# Side-chain substitutions in a minibinder against a sulfur carrier protein

The target was the molybdopterin synthase sulfur carrier subunit from Alphaproteobacteria: MADILYFGRLSDVTGKDSEKLDIPAAITDTAALRRWLDEEKSADGAFLDKSVRLAINNEIVVDPHPVSRSDEIAFMPPVGGG

The starting design was an 86-residue helical minibinder: MSPSERERQRLALKQLGFDLGLLSEELGLKISFTFEAVAAAPEAAGRARRILDRIVRDRGSLSREELSRMVREAVEIIIEGARAAQ

Predicted starting complex, target first:
Amino acid sequence: MADILYFGRLSDVTGKDSEKLDIPAAITDTAALRRWLDEEKSADGAFLDKSVRLAINNEIVVDPHPVSRSDEIAFMPPVGGG
Amino acid sequence: MSPSERERQRLALKQLGFDLGLLSEELGLKISFTFEAVAAAPEAAGRARRILDRIVRDRGSLSREELSRMVREAVEIIIEGARAAQ
């Protein structure tokens, strides 16, 4: 299972600071992950916003970036832009 | 410290490291530290967080050079704190 961390306003969108999710095998990169997670959480585009950055296992990345089903994945809205 | 307090602290320390990383990227700085360093010295992390809060509050009135110095200062505080914790 993946560990998903929700920073800033995303914790309000999901109602959680973090969770473990079983990401479908077809989701193999951050762009696909954003689309799937946005729909899964009924987030109305909050995860699709390109100002929200991602880190995979503590490494800040650029879309698209590979993901695996055991990664820790952080979604980070802009600094101070809550 | 309770398990939920430890988790909140862990997430706060990750947010600090990510915020420093993103600001460094925006400012074109070469910054090298680990999340282990951030976690090793929570008091230093608190001081670094206060610097970042000042950046967020004041960035409209600060030059790029001033912002860069403040980010470097925050990183040095973390590195020095981690060293002292060893």

The binder's first helix lay across the target's strands, covering a hydrophobic patch formed by Leu5, Phe7, Ala55, Ile60, Ala74 and Met76. Target Arg53, Asn58 and Glu72 offered polar partners, and the other binder helices reached target Asn58 and Gly80.

All structures were predicted, and every change in binding reflects a model's assessment of the interface, not a measurement. Each trial altered the binder and was compared with the baseline, the best design up to that point.

## Trial 1: p.Arg10Gln, p.Leu11Ala, p.Phe18His

All three substitutions fell in helix 1. Arg10 had formed a salt bridge with target Glu72, Leu11 had touched target Leu5, Phe7 and Asp17, and Phe18 had filled the middle of the patch.

The variant ranked far lower, and the model could not place it reliably. Removing a charge while shrinking one hydrophobic side chain and making another polar probably stripped away too much.

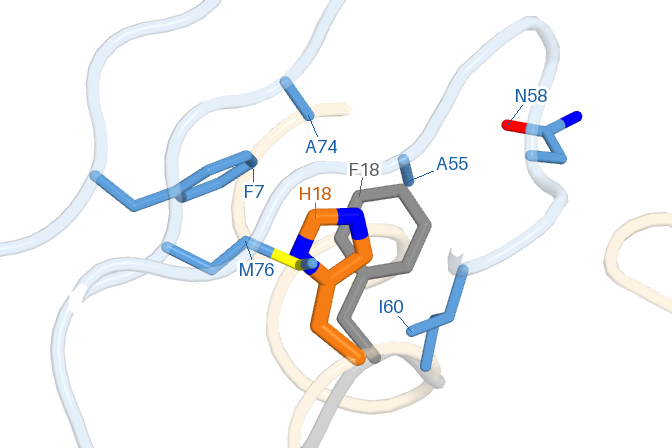
Close-up of p.Phe18His laid onto the earlier pose near target Phe7, Ala55 and Met76, with the old side chain gray, the new one orange and target residues blue. Here and below, any dashes link polar atoms that lie close in one sampled model; a bond that most other predictions lack is treated as absent in the text.

## Trial 2: p.Leu11Glu, p.Glu25Pro

Leu11, which rested against target Leu5, Phe7 and Asp17, became glutamate. Glu25, the partner of target Arg53, became proline.

The modelled interaction grew much weaker, with no dependable pose. A carboxylate would suit neither the hydrophobic residues nor Asp17, while proline cannot make the salt bridge and may distort the helix.

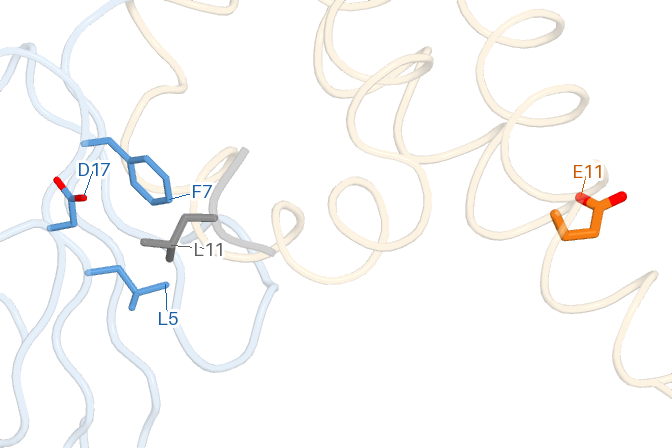
p.Leu11Glu laid onto the earlier pose, with target Leu5, Phe7 and Asp17.

## Trial 3: p.Glu7Lys, p.Glu25Phe

Two glutamates in helix 1 were replaced: Glu7, which only grazed target Ser18, and Glu25, which paired with target Arg53.

This design fell far below the baseline. Lys7 hydrogen-bonded to Ser18 and Phe25 lay against Arg53, but these contacts apparently could not make up for the lost charge pair.

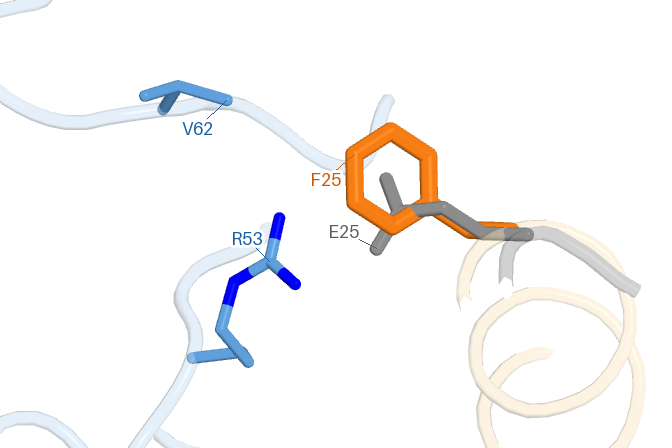
p.Glu25Phe beside target Arg53 and Val62.

## Trial 4: p.Leu23Ile, p.Glu25Asp

Leu23, with no consistent target contact, became its branched isomer. Glu25 was shortened by one methylene at its bridge to target Arg53.

The pair ranked lower. Asp25 kept the bridge and Ile23 made no lasting contact, so the contacts leave the loss unexplained. Both new residues favor helices less than the originals, which may have mattered.

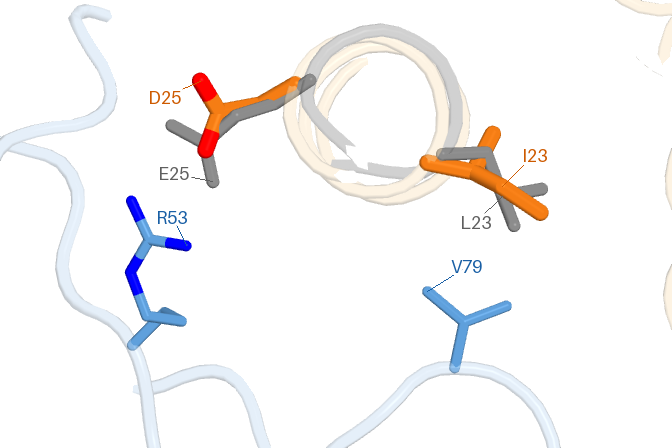
p.Glu25Asp and p.Leu23Ile with target Arg53 and Val79.

## Trial 5: p.Glu7Asp, p.Lys14Leu, p.Leu22Phe

Glu7 sat at the margin, by target Ser18. Lys14 lay along target Leu5, hydrogen-bonded to Asn58 and paired with Glu72, while Leu22 nestled among target Arg53, Ile60 and Met76.

The ranking dropped steeply, and the binder's placement became uncertain. Leucine cannot reproduce the lysine's polar bonds, and a ring at 22 may have been too bulky.

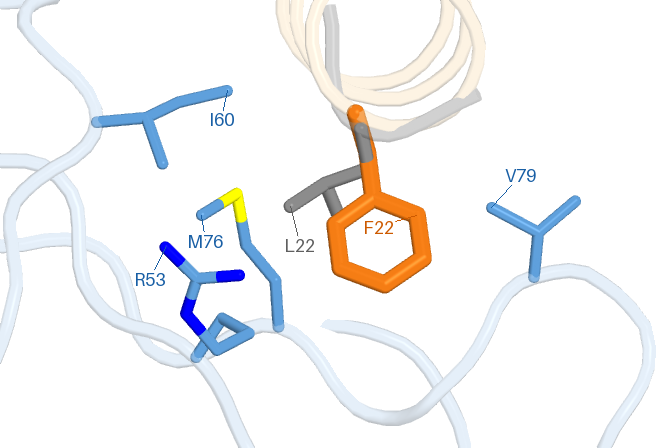
p.Leu22Phe laid onto the earlier pose, among target Arg53, Ile60, Met76 and Val79.

## Trial 6: p.Arg10Glu, p.Phe35Tyr, p.Val56Ser

Each helix took one substitution. Arg10 had bridged to target Glu72, Phe35 in helix 2 had leaned on target Asn58, and Val56 in helix 3 had met target Gly80.

The modelled interaction got weaker. Glu10 lost hold of the target, as expected for an acid near Glu72, and Ser56 only brushed target Gly80 and Gly81. Tyr35 preserved the Asn58 contact, making the other two likelier causes.

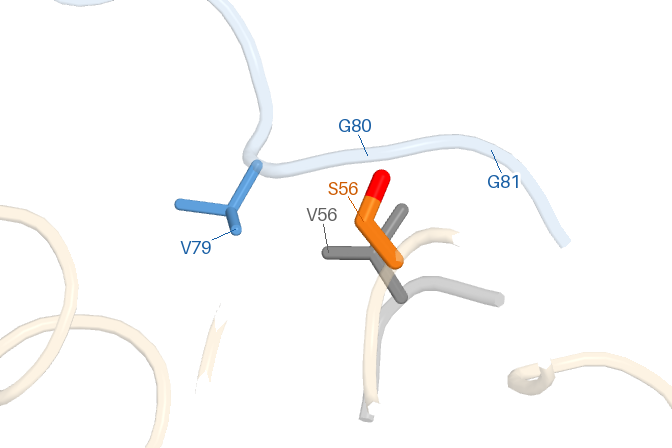
p.Val56Ser near target Val79, Gly80 and Gly81.

## Trial 7: p.Lys14Met, p.Asp19Asn

Two helix 1 charges were neutralized with little change in size. Lys14 had engaged target Leu5, Asn58 and Glu72, and Asp19 had touched target Val79.

The result ranked much lower. Met14 still lay on Leu5 and Asn19 on Val79, but the hydrogen bond to Asn58 and the bridge to Glu72 were gone. That points to the lysine's amino group, although the second substitution prevents a clean assignment.

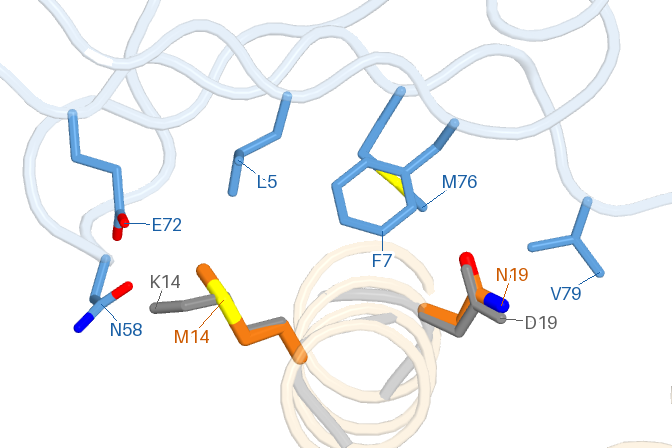
p.Lys14Met and p.Asp19Asn with target Leu5, Asn58, Glu72 and Val79.

## Trial 8: p.Phe18Tyr, p.Gly21Gln, p.Phe35Trp

Three side chains were enlarged. Phe18 had covered target Phe7, Ala55, Asn58, Ala74 and Met76, Gly21 had scarcely reached target Ile60, and Phe35 had rested on target Asn58.

The modelled interaction became stronger, and this variant became the baseline. Tyr18 kept the earlier contacts and added Ile60, Gln21 also met Ile60, and Trp35 stayed on Asn58. Binder Lys14 now lay closer against target Glu72, and binder Leu23 reached target Val79. Fuller packing is a plausible explanation, though no single substitution can be credited.

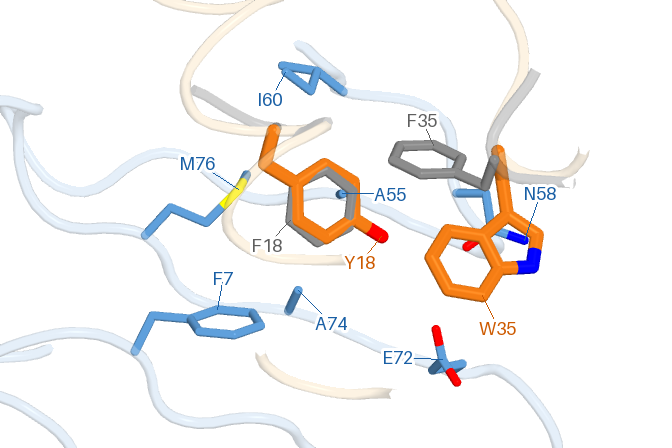
p.Phe18Tyr and p.Phe35Trp with target Phe7, Asn58, Ile60 and Met76.

## Trial 9: p.Gln15Glu, p.Leu22Tyr, p.Arg59Val

In the new baseline, Gln15 lay against target Phe7, and Leu22 touched target Arg53, Ile60, Met76 and Val79. Arg59, in helix 3, skimmed that same valine.

Replacing them sent the ranking far down and left no trustworthy pose. Tyrosine may have crowded the leucine's niche, and a negative charge beside Phe7 could have added to the cost.

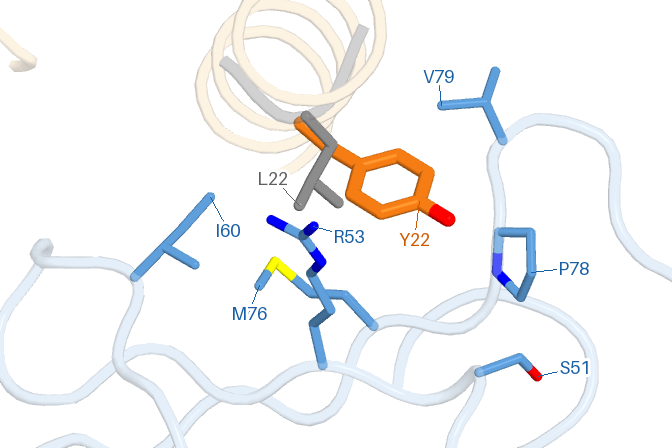
p.Leu22Tyr among target Arg53, Ile60, Met76 and Val79.

## Trial 10: p.Tyr18Val, p.Leu22Tyr, p.Val56Thr

Tyr18, spanning the central patch, was cut down to valine, while Leu22, beside target Ile60 and Met76, was enlarged. Val56 gained a hydroxyl near target Gly80.

A much weaker modelled interaction followed, without a settled binding mode. Valine probably left the patch underfilled, and a ring one helical turn away evidently offered no rescue.

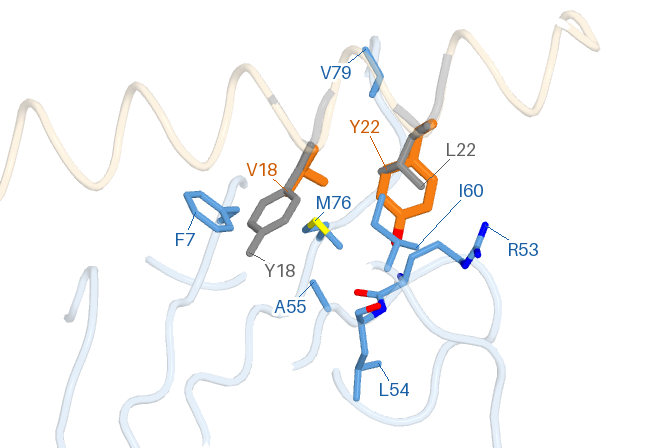
p.Leu22Tyr and p.Tyr18Val laid onto the earlier pose, with target Phe7, Arg53, Ile60 and Met76.

## Trial 11: p.Leu11Arg, p.Gln15Val, p.Tyr18Ile, p.Trp35His

Here Leu11 touched target Leu5, Gln15 touched target Phe7, Tyr18 occupied the central patch, and Trp35 lay on target Asn58.

With all four replaced, the design ranked far lower and could not be docked convincingly. Isoleucine, like valine, lacks a broad ring, but so many contacts were altered that the cause remains open.

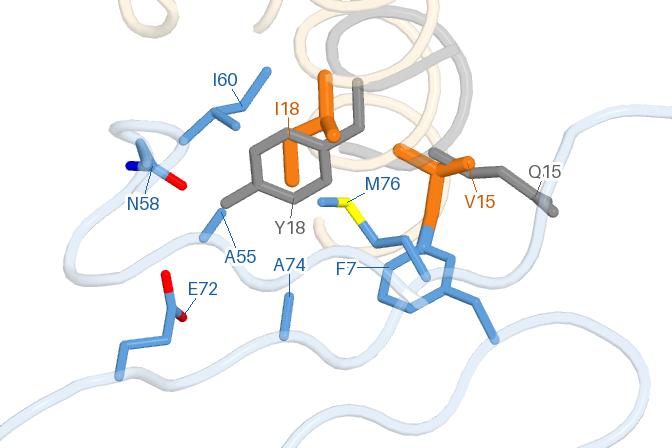
p.Tyr18Ile and p.Gln15Val with target Phe7, Ala55, Ile60 and Met76.

## Trial 12: p.Arg10Lys, p.Lys14Gln, p.Tyr18Phe, p.Glu25Lys

These substitutions covered the binder's salt bridges, from Arg10 and Lys14 to target Glu72 and from Glu25 to target Arg53. They also removed the hydroxyl from the central Tyr18.

The modelled interaction weakened sharply, and no pose was reliable. Phenylalanine had supported a pose in the starting design, so suspicion falls on the charges: Gln14 was neutral, and Lys25 would face a positive arginine.

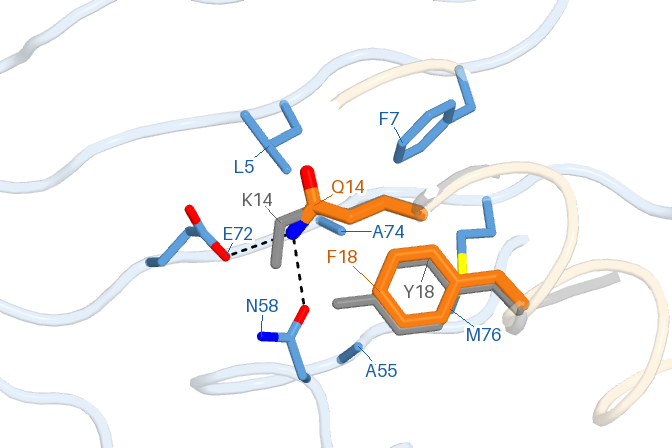
p.Tyr18Phe and p.Lys14Gln with target Phe7, Asn58, Glu72 and Met76.

## Trial 13: p.Gln21Gly, p.Lys30Arg, p.Gly46Glu, p.Leu52Val

Gln21, which touched target Ile60, returned to glycine. Lys30 in a loop, and Gly46 and Leu52 in helix 3, had no regular contact with the target.

This combination ranked higher and was carried forward as the baseline. Gly21 barely reached Ile60 and the other new residues stayed off the interface, so the contacts do not explain the gain. Glutamate in place of glycine may have steadied helix 3. The Gln21 contact was evidently dispensable in this setting.

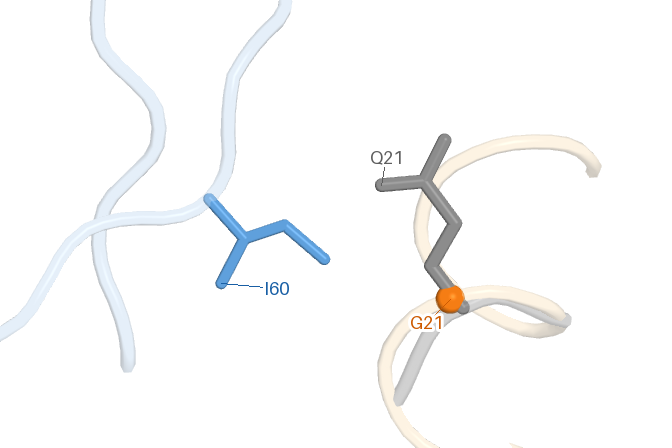
p.Gln21Gly beside target Ile60.

## Trial 14: p.Gln15Leu, p.Trp35Ser

Gln15, against target Phe7, became hydrophobic. Trp35, against target Asn58, became small and polar.

The variant finished far beneath the baseline, its pose unresolved. Leucine looks reasonable beside a phenyl ring, so losing the large aromatic at 35 is a tempting explanation, but neither substitution was tested alone.

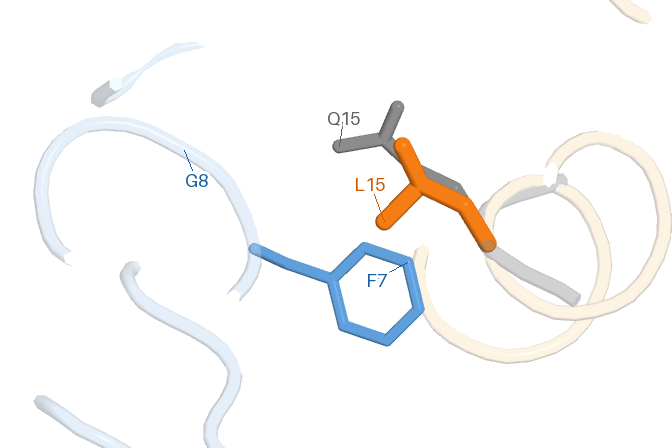
p.Gln15Leu laid onto the earlier pose, with target Phe7 and Gly8.

## Trial 15: p.Gln15Asn, p.Tyr18Phe, p.Arg30Pro, p.Thr34Ser

Gln15 was shortened beside target Phe7, and Tyr18 lost its hydroxyl over the central patch. Loop residues Arg30 and Thr34 had made no persistent target contact.

The modelled interaction was weaker. Asn15 still touched Phe7, and the loop residues remained uninvolved. Phe18 retained most of the patch but no longer reached target Ile60, consistent with a benefit from tyrosine's extra length, although proline could also have reshaped the loop.

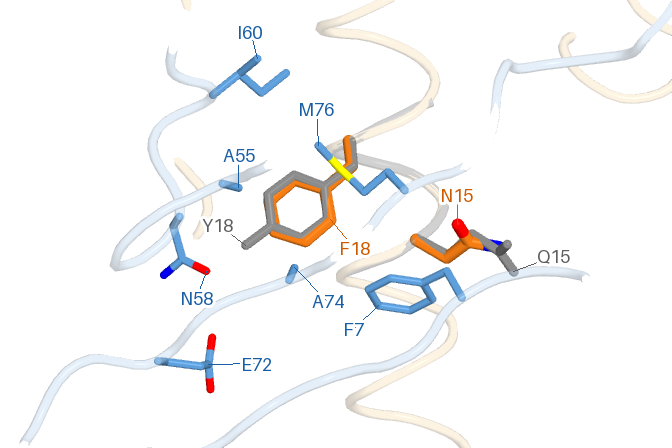
p.Tyr18Phe and p.Gln15Asn with target Phe7, Asn58, Ile60 and Met76.

## Trial 16: p.Glu7Asp, p.Gly21Ala, p.Leu23Asn

Glu7 and Gly21 had only glancing contacts with target Ser18 and Ile60, respectively. Leu23 rested on target Val79.

The design ranked much lower. Ala21 still just grazed Ile60, while Asp7 and Asn23 made no sustained contact. Binder Asp19 also lost Val79, and binder Leu22 lost both Val79 and target Met76. A polar residue at 23 may have loosened this whole end of the interface.

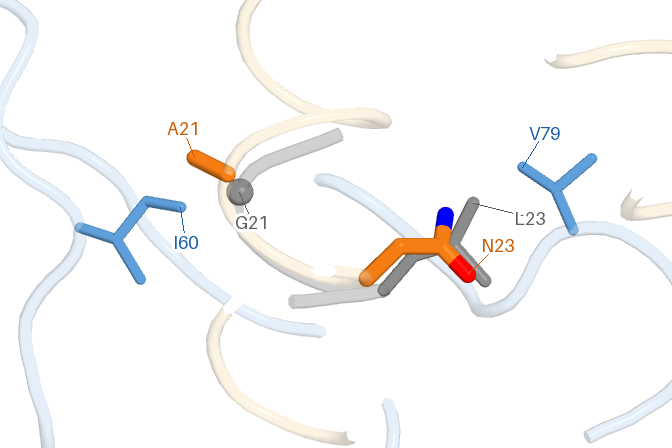
p.Gly21Ala and p.Leu23Asn with target Ile60 and Val79.

## Trial 17: p.Arg10Lys, p.Lys14Phe, p.Leu23Ile, p.Glu25Gln

Arg10 and Lys14 had shared target Glu72, with Lys14 also bonding to target Asn58. Leu23 had touched target Val79, and Glu25 had paired with target Arg53.

The modelled interaction became far weaker, and the model found no convincing placement. Neutral residues at 14 and 25 would remove salt bridges on both sides of the patch, which probably outweighed any packing the new ring could offer.

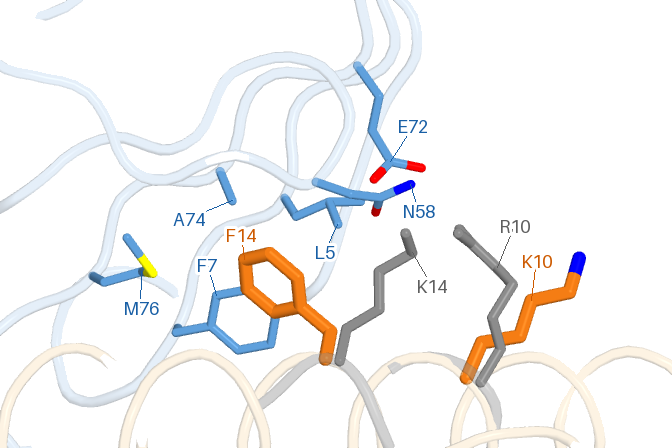
p.Lys14Phe and p.Arg10Lys laid onto the earlier pose, with target Leu5, Asn58 and Glu72.

## Trial 18: p.Gly17Phe, p.Ala37Gln

Gly17 in helix 1 acquired a ring, and Ala37 in helix 2 a polar side chain. Neither had been in steady contact with the target.

The variant ranked higher, and both substitutions were kept. Phe17 settled against target Asn58, binder Lys14 gained contact with target Phe7, and Gln37 stayed clear of the interface. The ring probably added packing surface, and replacing glycine may have firmed the helix, though a contribution from Gln37 cannot be excluded.

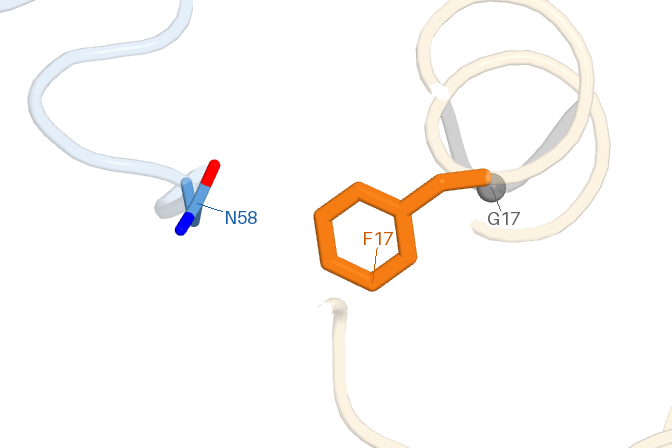
p.Gly17Phe beside target Asn58.

## The final design

The best design overall came from trial 18: MSPSERERQRLALKQLFYDLGLLSEELGLRISFTWEQVAAAPEAAERARRIVDRIVRDRGSLSREELSRMVREAVEIIIEGARAAQ

It ranked far above the start and had a confidently predicted interface. It carried p.Gly17Phe, p.Phe18Tyr, p.Lys30Arg, p.Phe35Trp, p.Ala37Gln, p.Gly46Glu and p.Leu52Val. In its model, Tyr18 also hydrogen-bonded to target Asn58, Glu7 bonded to target Ser18, and Arg10 bridged to target Asp3 as well as Glu72.

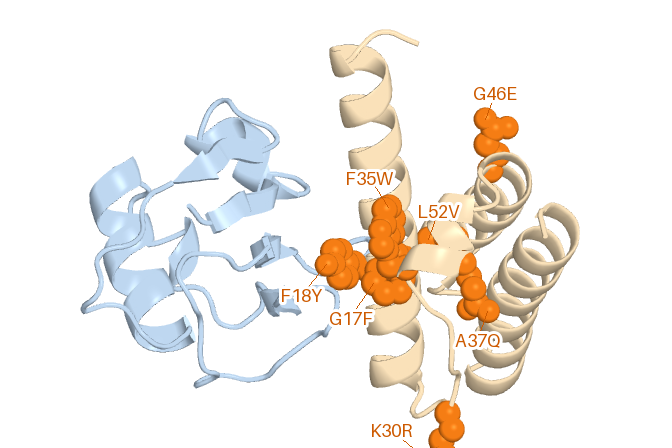
The whole final complex, with the target pale blue, the binder pale orange and side chains that differ from the start as orange spheres.

## What this target wants from a binder

The predictions favor a helix with an aromatic residue at binder position 18, preferably tyrosine, covering target Phe7, Ala55, Ile60, Ala74 and Met76. Leucines suit the flanks: 11 against target Leu5, 22 against target Ile60 and Met76, and 23 against target Val79. Aromatics at 17 and 35 pack around target Asn58, and Gln15 is best retained beside target Phe7.

They also favor complementary charges on either side, with binder Arg10 and Lys14 facing target Glu72 and binder Glu25 facing target Arg53. Lys14 appears especially useful because it combines packing, a hydrogen bond and a salt bridge.

Because substitutions always came in groups, each preference is an inference. The predictions argue against neutralizing or reversing those charges, shrinking the rings at 18 or 35, placing a ring at 22, trading the leucines at 11 or 23 for small or polar residues, and putting proline in the binding helix.